The target is a bacterial MFS transporter.

Target sequence: MTSIAVVKKKGEVTIAADSLTKWGSGKESAQYIVNSSKILKIADNYVAIAGNATFKLILADYFQNITDIKLSNVNEIFSTWNTMHSELKKKYYLNAEEDKDDSIESTRIDTLIANQYGIFGVSGHRTVQEFSKFYAYGSGSDYALGCLWSTYNDDRLSSQQLGKLAIEAAAEFDDATGLPIDCHTITII

Starting binder: SKVDLMVMVRMDEKNARVIMSINGAIRIVDITVEEGVKRIRLGDDDVTIRKSPKQVTIIIESDKYIITIVVNLQKDGSLKGKMDRKDN

Predicted starting complex, target first:
């Protein structure tokens, strides 16, 4: 479970995520996962994923061989995600826990993107949106959104401070959200 | 009795990458046709990965099940796979 948020304010964008990772049990040495961050850097873009943590690795694998990654607006993100899904279906074998009925299309992955052009979301089955102020995904997202709604207009709070507050609120009330917070801030062009 | 399993395979004739999650444990395995086979322990599971020029086979074994995944590289470059599970 995961809580992730993006905030755009005063010429900056921030992407924030919790760091709570629950992997069955901590009883086995093979379960010491070194990659706990829920935020992936893809070229000049930060991408946060709410959903199965393995998809972060799949996205990283897919994008490492792409030389001109275009995620600067809704149309580019939509085209990139559609191309990615087509390539995953053609050039990759993917199997989920319930193999006969499950495909990558049946796995819900909510994604937030922050870059120098703004903040964006890709929900479920490739609905792409640009957000003017903020948004959140994940099990604690309602708590994060409520926090951001009430605090966003405080001119003393930066996008980074707002992003941290959003994830802190989610961590307080959502059992599957936990500190510390991973956070990245980018200046908008 | 359910297994929380996700497996991604990509390959060409020389190389394969397997990204797998088994009951929360995650591993990336790179294997070449020259290496032929790799065996790892992942959580409570023993995993055997075999690479031939046009095929990857993954066998996941525990005291409760055996899962066999076979992935074939087609002439057009696409991958086709099948998963089979046998419970103890």
């Amino acid at each position: 479970m995961t809580s992730i948020a993006v905030v755009k304010k005063k010429g900056e964008v921030t992407i924030a995520a919790d760091s709570l990772t629950k992997w069955g049990s901590g009883k086995e040495s093979a379960q010491y996962i070194v990659n706990s961050s829920k935020i992936l850097k893809i070229a000049d873009n930060y991408v946060a994923i709410a959903g199965n943590a393995t998809f972060k690795l799949i996205l990283a694998d897919y994008f490492q061989n792409i030389t001109d990654i275009k995620l600067s607006n809704v149309n580019e993100i939509f085209s990139t995600w559609n191309t990615m899904h087509s390539e995953l279906k053609k050039k990759y074998y993917l199997n989920a826990e319930e193999d006969k009925d499950d495909s990558i299309e049946s796995t819900r992955i909510d994604t937030l993107i922050a870059n120098q052009y703004g903040i964006f979301g890709v929900s479920g089955h490739r609905t792409v949106q640009e957000f003017s102020k903020f948004y959140a995904y994940g099990s604690g997202s309602d708590y994060a959104l409520g926090c951001l709604w009430s605090t966003y207009n405080d001119d003393r709070l930066s996008s980074q401070q707002l992003g941290k507050l959003a994830i802190e609120a989610a961590a307080e009330f959502d059992d599957a959200t936990g500190l510390p917070i991973d956070c990245h801030t980018i200046t908008i062009i | 009795s359910k297994v929380d399993l996700m497996v991604m395979v990509r390959m060409d004739e020389k190389n394969a990458r397997v990204i797998m999650s088994i009951n929360g444990a995650i591993r990336i395995v790179d294997i070449t046709v020259e290496e032929g086979v790799k065996r790892i322990r992942l959580g409570d599971d023993d995993v055997t990965i075999r690479k031939s020029p046009k095929q990857v086979t993954i066998i996941i074994e525990s005291d409760k099940y055996i899962i066999t995944i076979v992935v074939n590289l087609q002439k057009d470059g696409s991958l086709k796979g099948k998963m089979d599970r046998k419970d103890n």

All structures and binding effects described here are computed predictions, not measurements.

The first variant makes the binder edits D4→E + M6→Y. D4, in a loop, only grazes target E97, while M6 on strand 1 rests against target N52 and T54. The pair is predicted to be neutral, so the starting binder remains the current lead. E4 finds no steady partner, and Y6 keeps only N52. The binder shifts, trading backbone hydrogen bonds to target N95 and E97 for one to Y92.

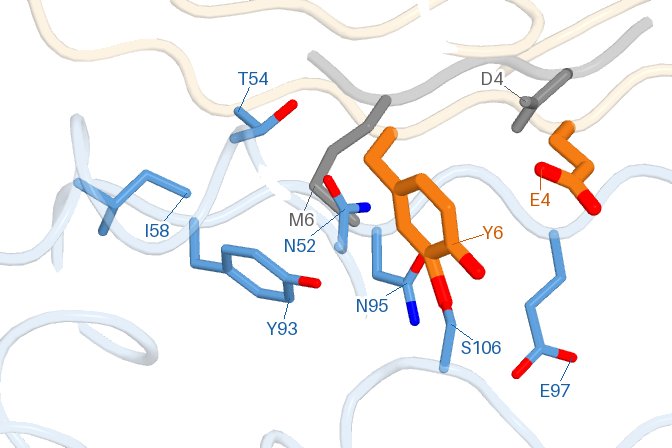
D4→E + M6→Y near target N52, T54 and E97, with old side chains gray, new ones orange and target residues blue. In every panel, a dashed line is a polar contact in that particular model; the discussion ignores those that don't recur across predictions.

D4→T + L79→V changes the same loop position along with binder L79 on strand 8, which pairs its backbone with target K90 and lies against K91, Y92 and Y93. Predicted binding is essentially unchanged, and neither edit is kept. T4 has no lasting contact, while V79 preserves all of leucine's partners, suggesting that a shorter side chain suffices.

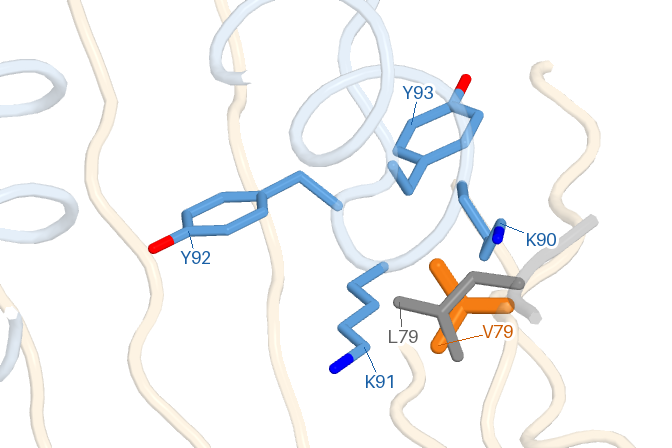
L79→V beside target K90, K91, Y92 and Y93.

Further along strand 8, K82→S + M83→Y replaces a lysine that brushes target Y93 and a methionine that contacts target N95. The result is neutral in silico, and the current lead stands. S82 stays marginal and Y83 moves to target E98, perhaps exchanging one peripheral contact for another.

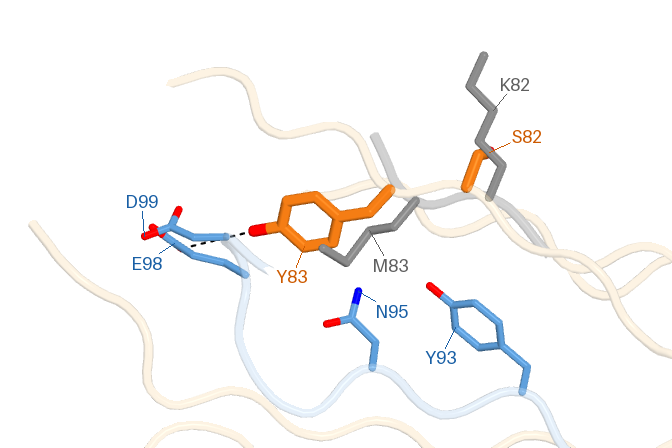
K82→S + M83→Y with target Y93, N95 and E98.

L79→R puts a charge where the binder's leucine meets target K90 through Y93. This variant is a poorer predicted binder and is dropped. It cannot be placed reliably on the target, so its contacts are unknown. A long, positive side chain plausibly suits the neighborhood of two target lysines badly.

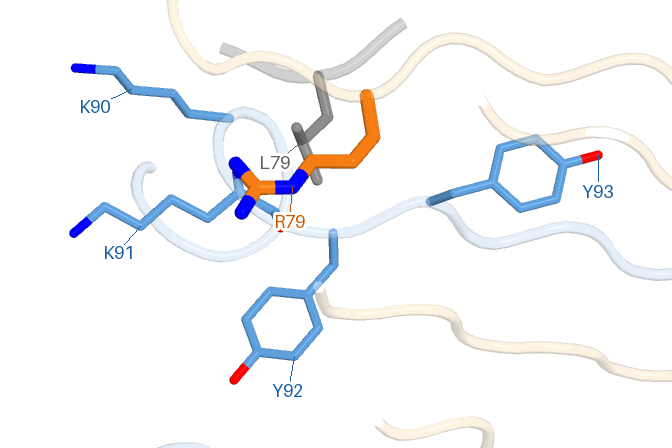
L79→R beside target K90 through Y93.

K2→N + V9→S alters a binder loop lysine that forms a salt bridge with target E98, and a strand 1 valine that holds target Y93 through backbone pairing and side-chain packing. The combination is predicted to be strongly deleterious and is set aside. No dependable binding geometry emerges. Losing either the charge pair or the nonpolar contact with the tyrosine could be responsible.

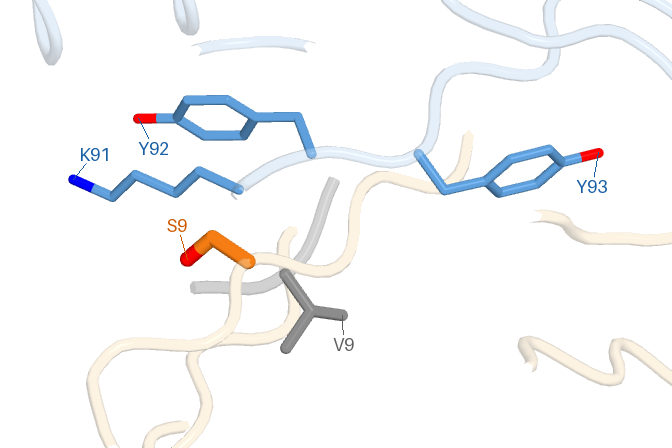
V9→S near target K91, Y92 and Y93.

In M8→F + I26→N, the strand 1 methionine starts out among target I58, Y92 and L94, and the strand 3 isoleucine against target W23. This variant greatly outperforms the starting binder in silico and becomes the current lead. F8 contacts target I58, L88, K91 and Y93, while N26 meets target L57. The binder moves, gaining a backbone bond to target A96 and losing those to Y93, N95 and E97. The aromatic ring may fill the largely nonpolar site better, although neither edit is tested alone.

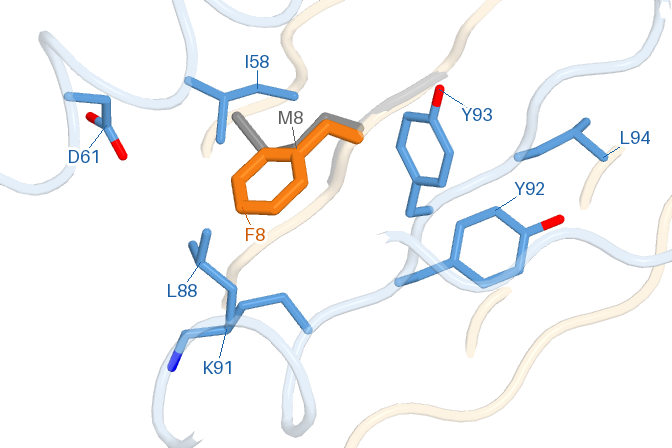
M8→F among target I58, L88, K91, Y92, Y93 and L94.

N26→Q lengthens the binder side chain lying against target L57 by one methylene. The edit is predicted to be beneficial and joins the current lead. Q26 retains L57 and hydrogen-bonds to target T54, so the extra reach probably lets one residue serve both neighbors on the target helix.

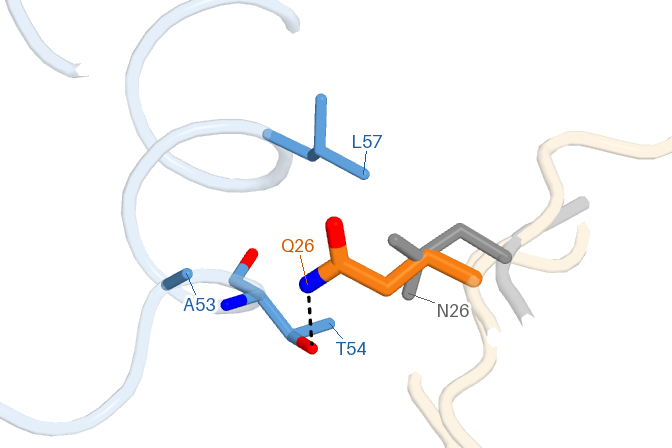
N26→Q beside target A53, T54 and L57.

S21→G + L79→T changes a strand 2 serine that hardly reaches target T54, plus the leucine that now bonds to the backbone of target K90 and contacts K91 and Y92. Together they are predicted to strengthen binding, and both pass into the current lead. G21 remains marginal. T79 keeps the K90 bond and adds hydrogen bonds to the backbone of target Y92 and Y93. As the binder resettles, its V7 pairs with target N95 again and its M6 gains target F55 and L94. Threonine's hydroxyl offers a likely explanation, since the similarly sized valine was neutral in an earlier pair, but the glycine may contribute.

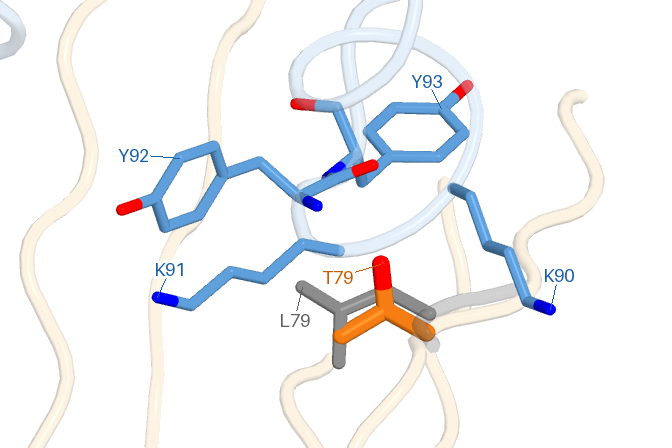
L79→T with target K90, K91, Y92 and Y93.

V7→L + I19→L exchanges two beta-branched binder residues: V7, paired with target N95, and I19 on strand 2, which touches target L57, I58 and D61. The variant underperforms the current lead in silico and is not retained. L7 pairs with target L94 instead, L19 loses D61, and binder V9 loses its backbone bond to target Y93. Leucine's lower preference for strands may unsettle the pairing.

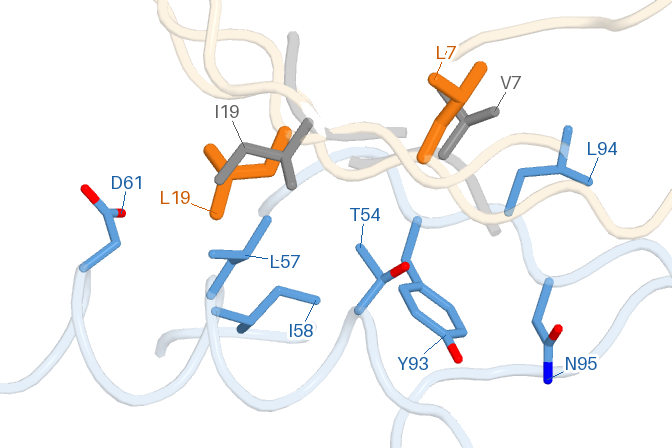
V7→L + I19→L near target L57, I58, D61, L94 and N95.

F8→Y + G81→Y adds a hydroxyl to the ring seated against target I58, L88 and Y92, and enlarges a strand 8 glycine that skims target Y93. The edits are predicted to weaken binding, leaving the current lead in place. Y8 hydrogen-bonds to target D61, and Y81 bonds to the backbone of target K91 while covering K91 through Y93. However, strand 1 loses its backbone bonds to target Y93 and N95, which the new contacts apparently fail to repay.

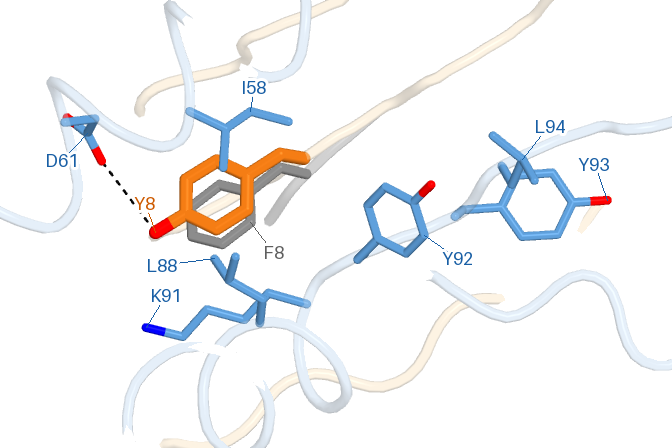
F8→Y among target I58, D61, L88, K91 and Y92.

T79→F + G81→I places hydrophobic bulk at that same binder glycine and at the threonine bonded to the backbone of target K90, Y92 and Y93. The result is a much poorer predicted binder, and it is discarded. F79 touches only K91 and I81 only Y92. The threonine's hydrogen bonds disappear, as do strand 1's to target Y93 and N95, suggesting that crowding displaces the binder.

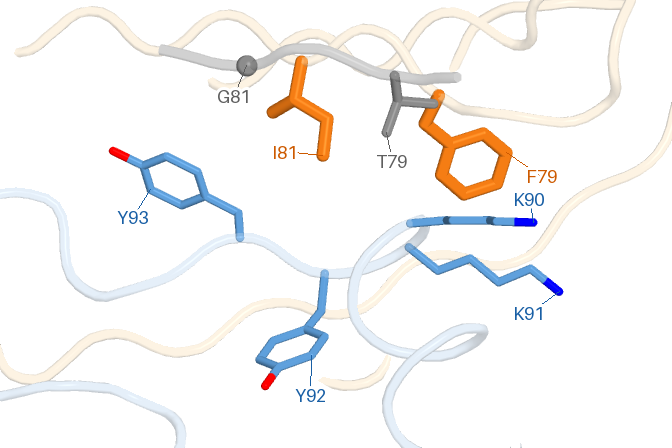
T79→F + G81→I beside target K90 through Y93.

I19→T makes the binder residue facing target L57, I58 and D61 smaller and more polar. This single edit is predicted to weaken binding sharply and is not adopted. T19 reaches only L57. Because threonine is also beta-branched, the position probably depends on isoleucine's size and nonpolar surface.

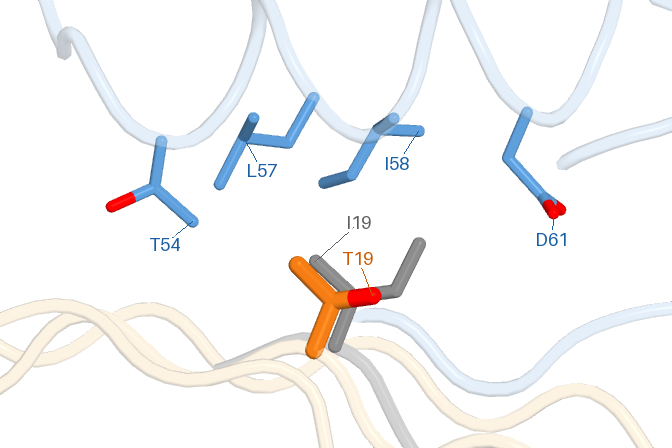
I19→T facing target L57, I58 and D61.

Q26→S + V71→W shortens the glutamine resting on target T54 and L57 and enlarges a strand 7 valine that contacts target Y93. In silico the variant underperforms by a wide margin, so the current lead holds. S26 hydrogen-bonds to T54 but gives up L57, W71 moves to target Y92, and strand 1 loses its pairing with target Y93 and N95. Either lost reach or added bulk could be the cause.

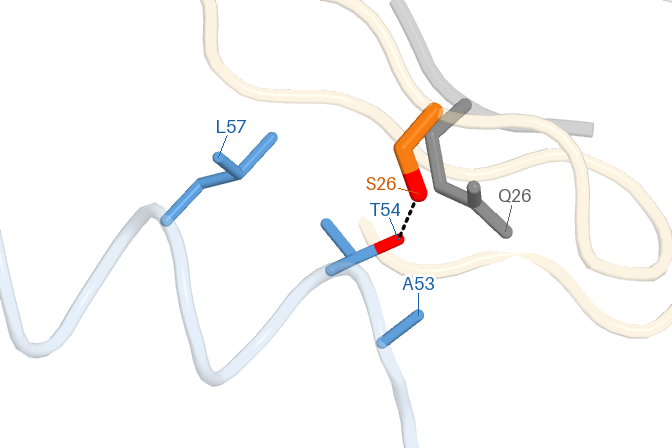
Q26→S beside target A53, T54 and L57.

M20→K changes a binder strand 2 residue with only a glancing contact to target T54. It is predicted to be highly deleterious and is rejected. No reliable complex is obtained, and the methionine's target contacts do not explain the loss. The charge may disturb the binder's own fold.

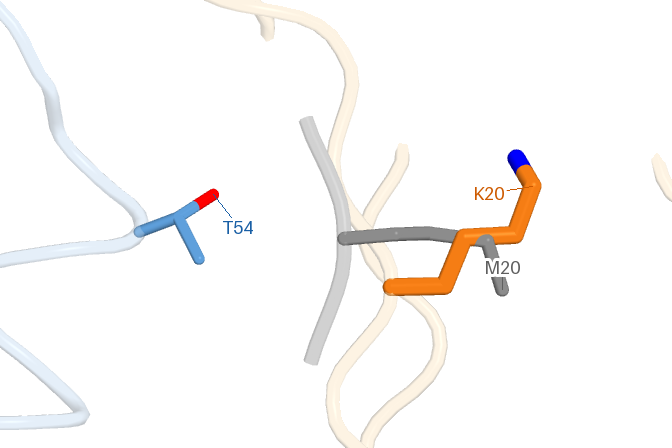
M20→K near target T54.

R10→L replaces a strand 1 arginine that forms a salt bridge with target D61 and leans on Y92. This variant is a far poorer predicted binder and is not carried forward. L10 contacts only target K91, binder F8 loses target Y92, and binder V7 switches its pairing from target N95 to L94. Arginine's charge and length likely help hold the strand in position.

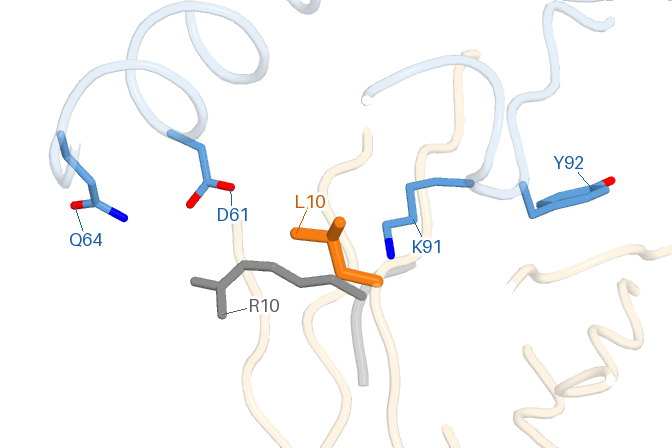
R10→L with target D61, K91 and Y92.

The best design overall carries M8→F + S21→G + I26→Q + L79→T. It is a far better predicted binder than the starting sequence, and its interface is modelled with confidence.

Final binder: SKVDLMVFVRMDEKNARVIMGINGAQRIVDITVEEGVKRIRLGDDDVTIRKSPKQVTIIIESDKYIITIVVNLQKDGSTKGKMDRKDN

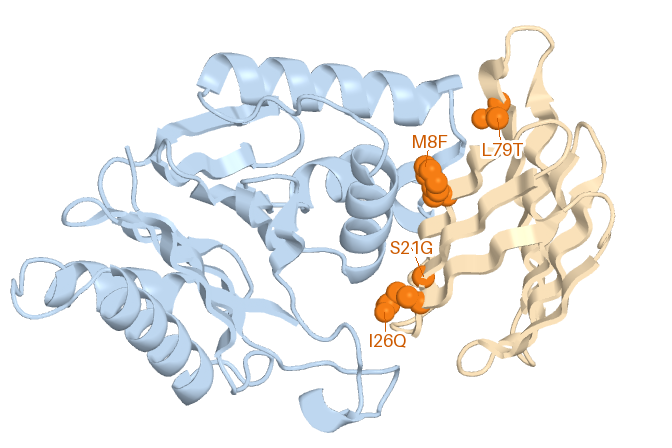
The whole final complex, with the target pale blue, the binder pale orange and side chains that differ from the start as orange spheres.

The predictions favor a binder that lays a strand alongside the target's Y93 to E97 segment, with binder L5, V7 and V9 making backbone bonds to target E97, N95 and Y93. Beside that strand they favor nonpolar side chains: binder M6 against target T54, F55 and L94, a phenylalanine at 8 against target I58, L88 and Y92, and an isoleucine at 19 against target L57 and I58. Around this core, binder R10 and R17 complement target D61, a glutamine at 26 spans target T54 and L57, and a compact threonine at 79 hydrogen-bonds to the target backbone at K90, Y92 and Y93.

Binder positions 4, 82 and 83 appear tolerant of the edits tried. The predictions argue against a positive charge at 20 or 79, a small polar residue at 19, and removing the arginine at 10. With less certainty, because the edits come in pairs, they also disfavor bulk at 71, 79 and 81, tyrosine at 8, serine at 9, and leucine at 7 and 19. An added hydrogen bond does not by itself mean better predicted binding, so each is best weighed against the packing and strand pairing lost with it.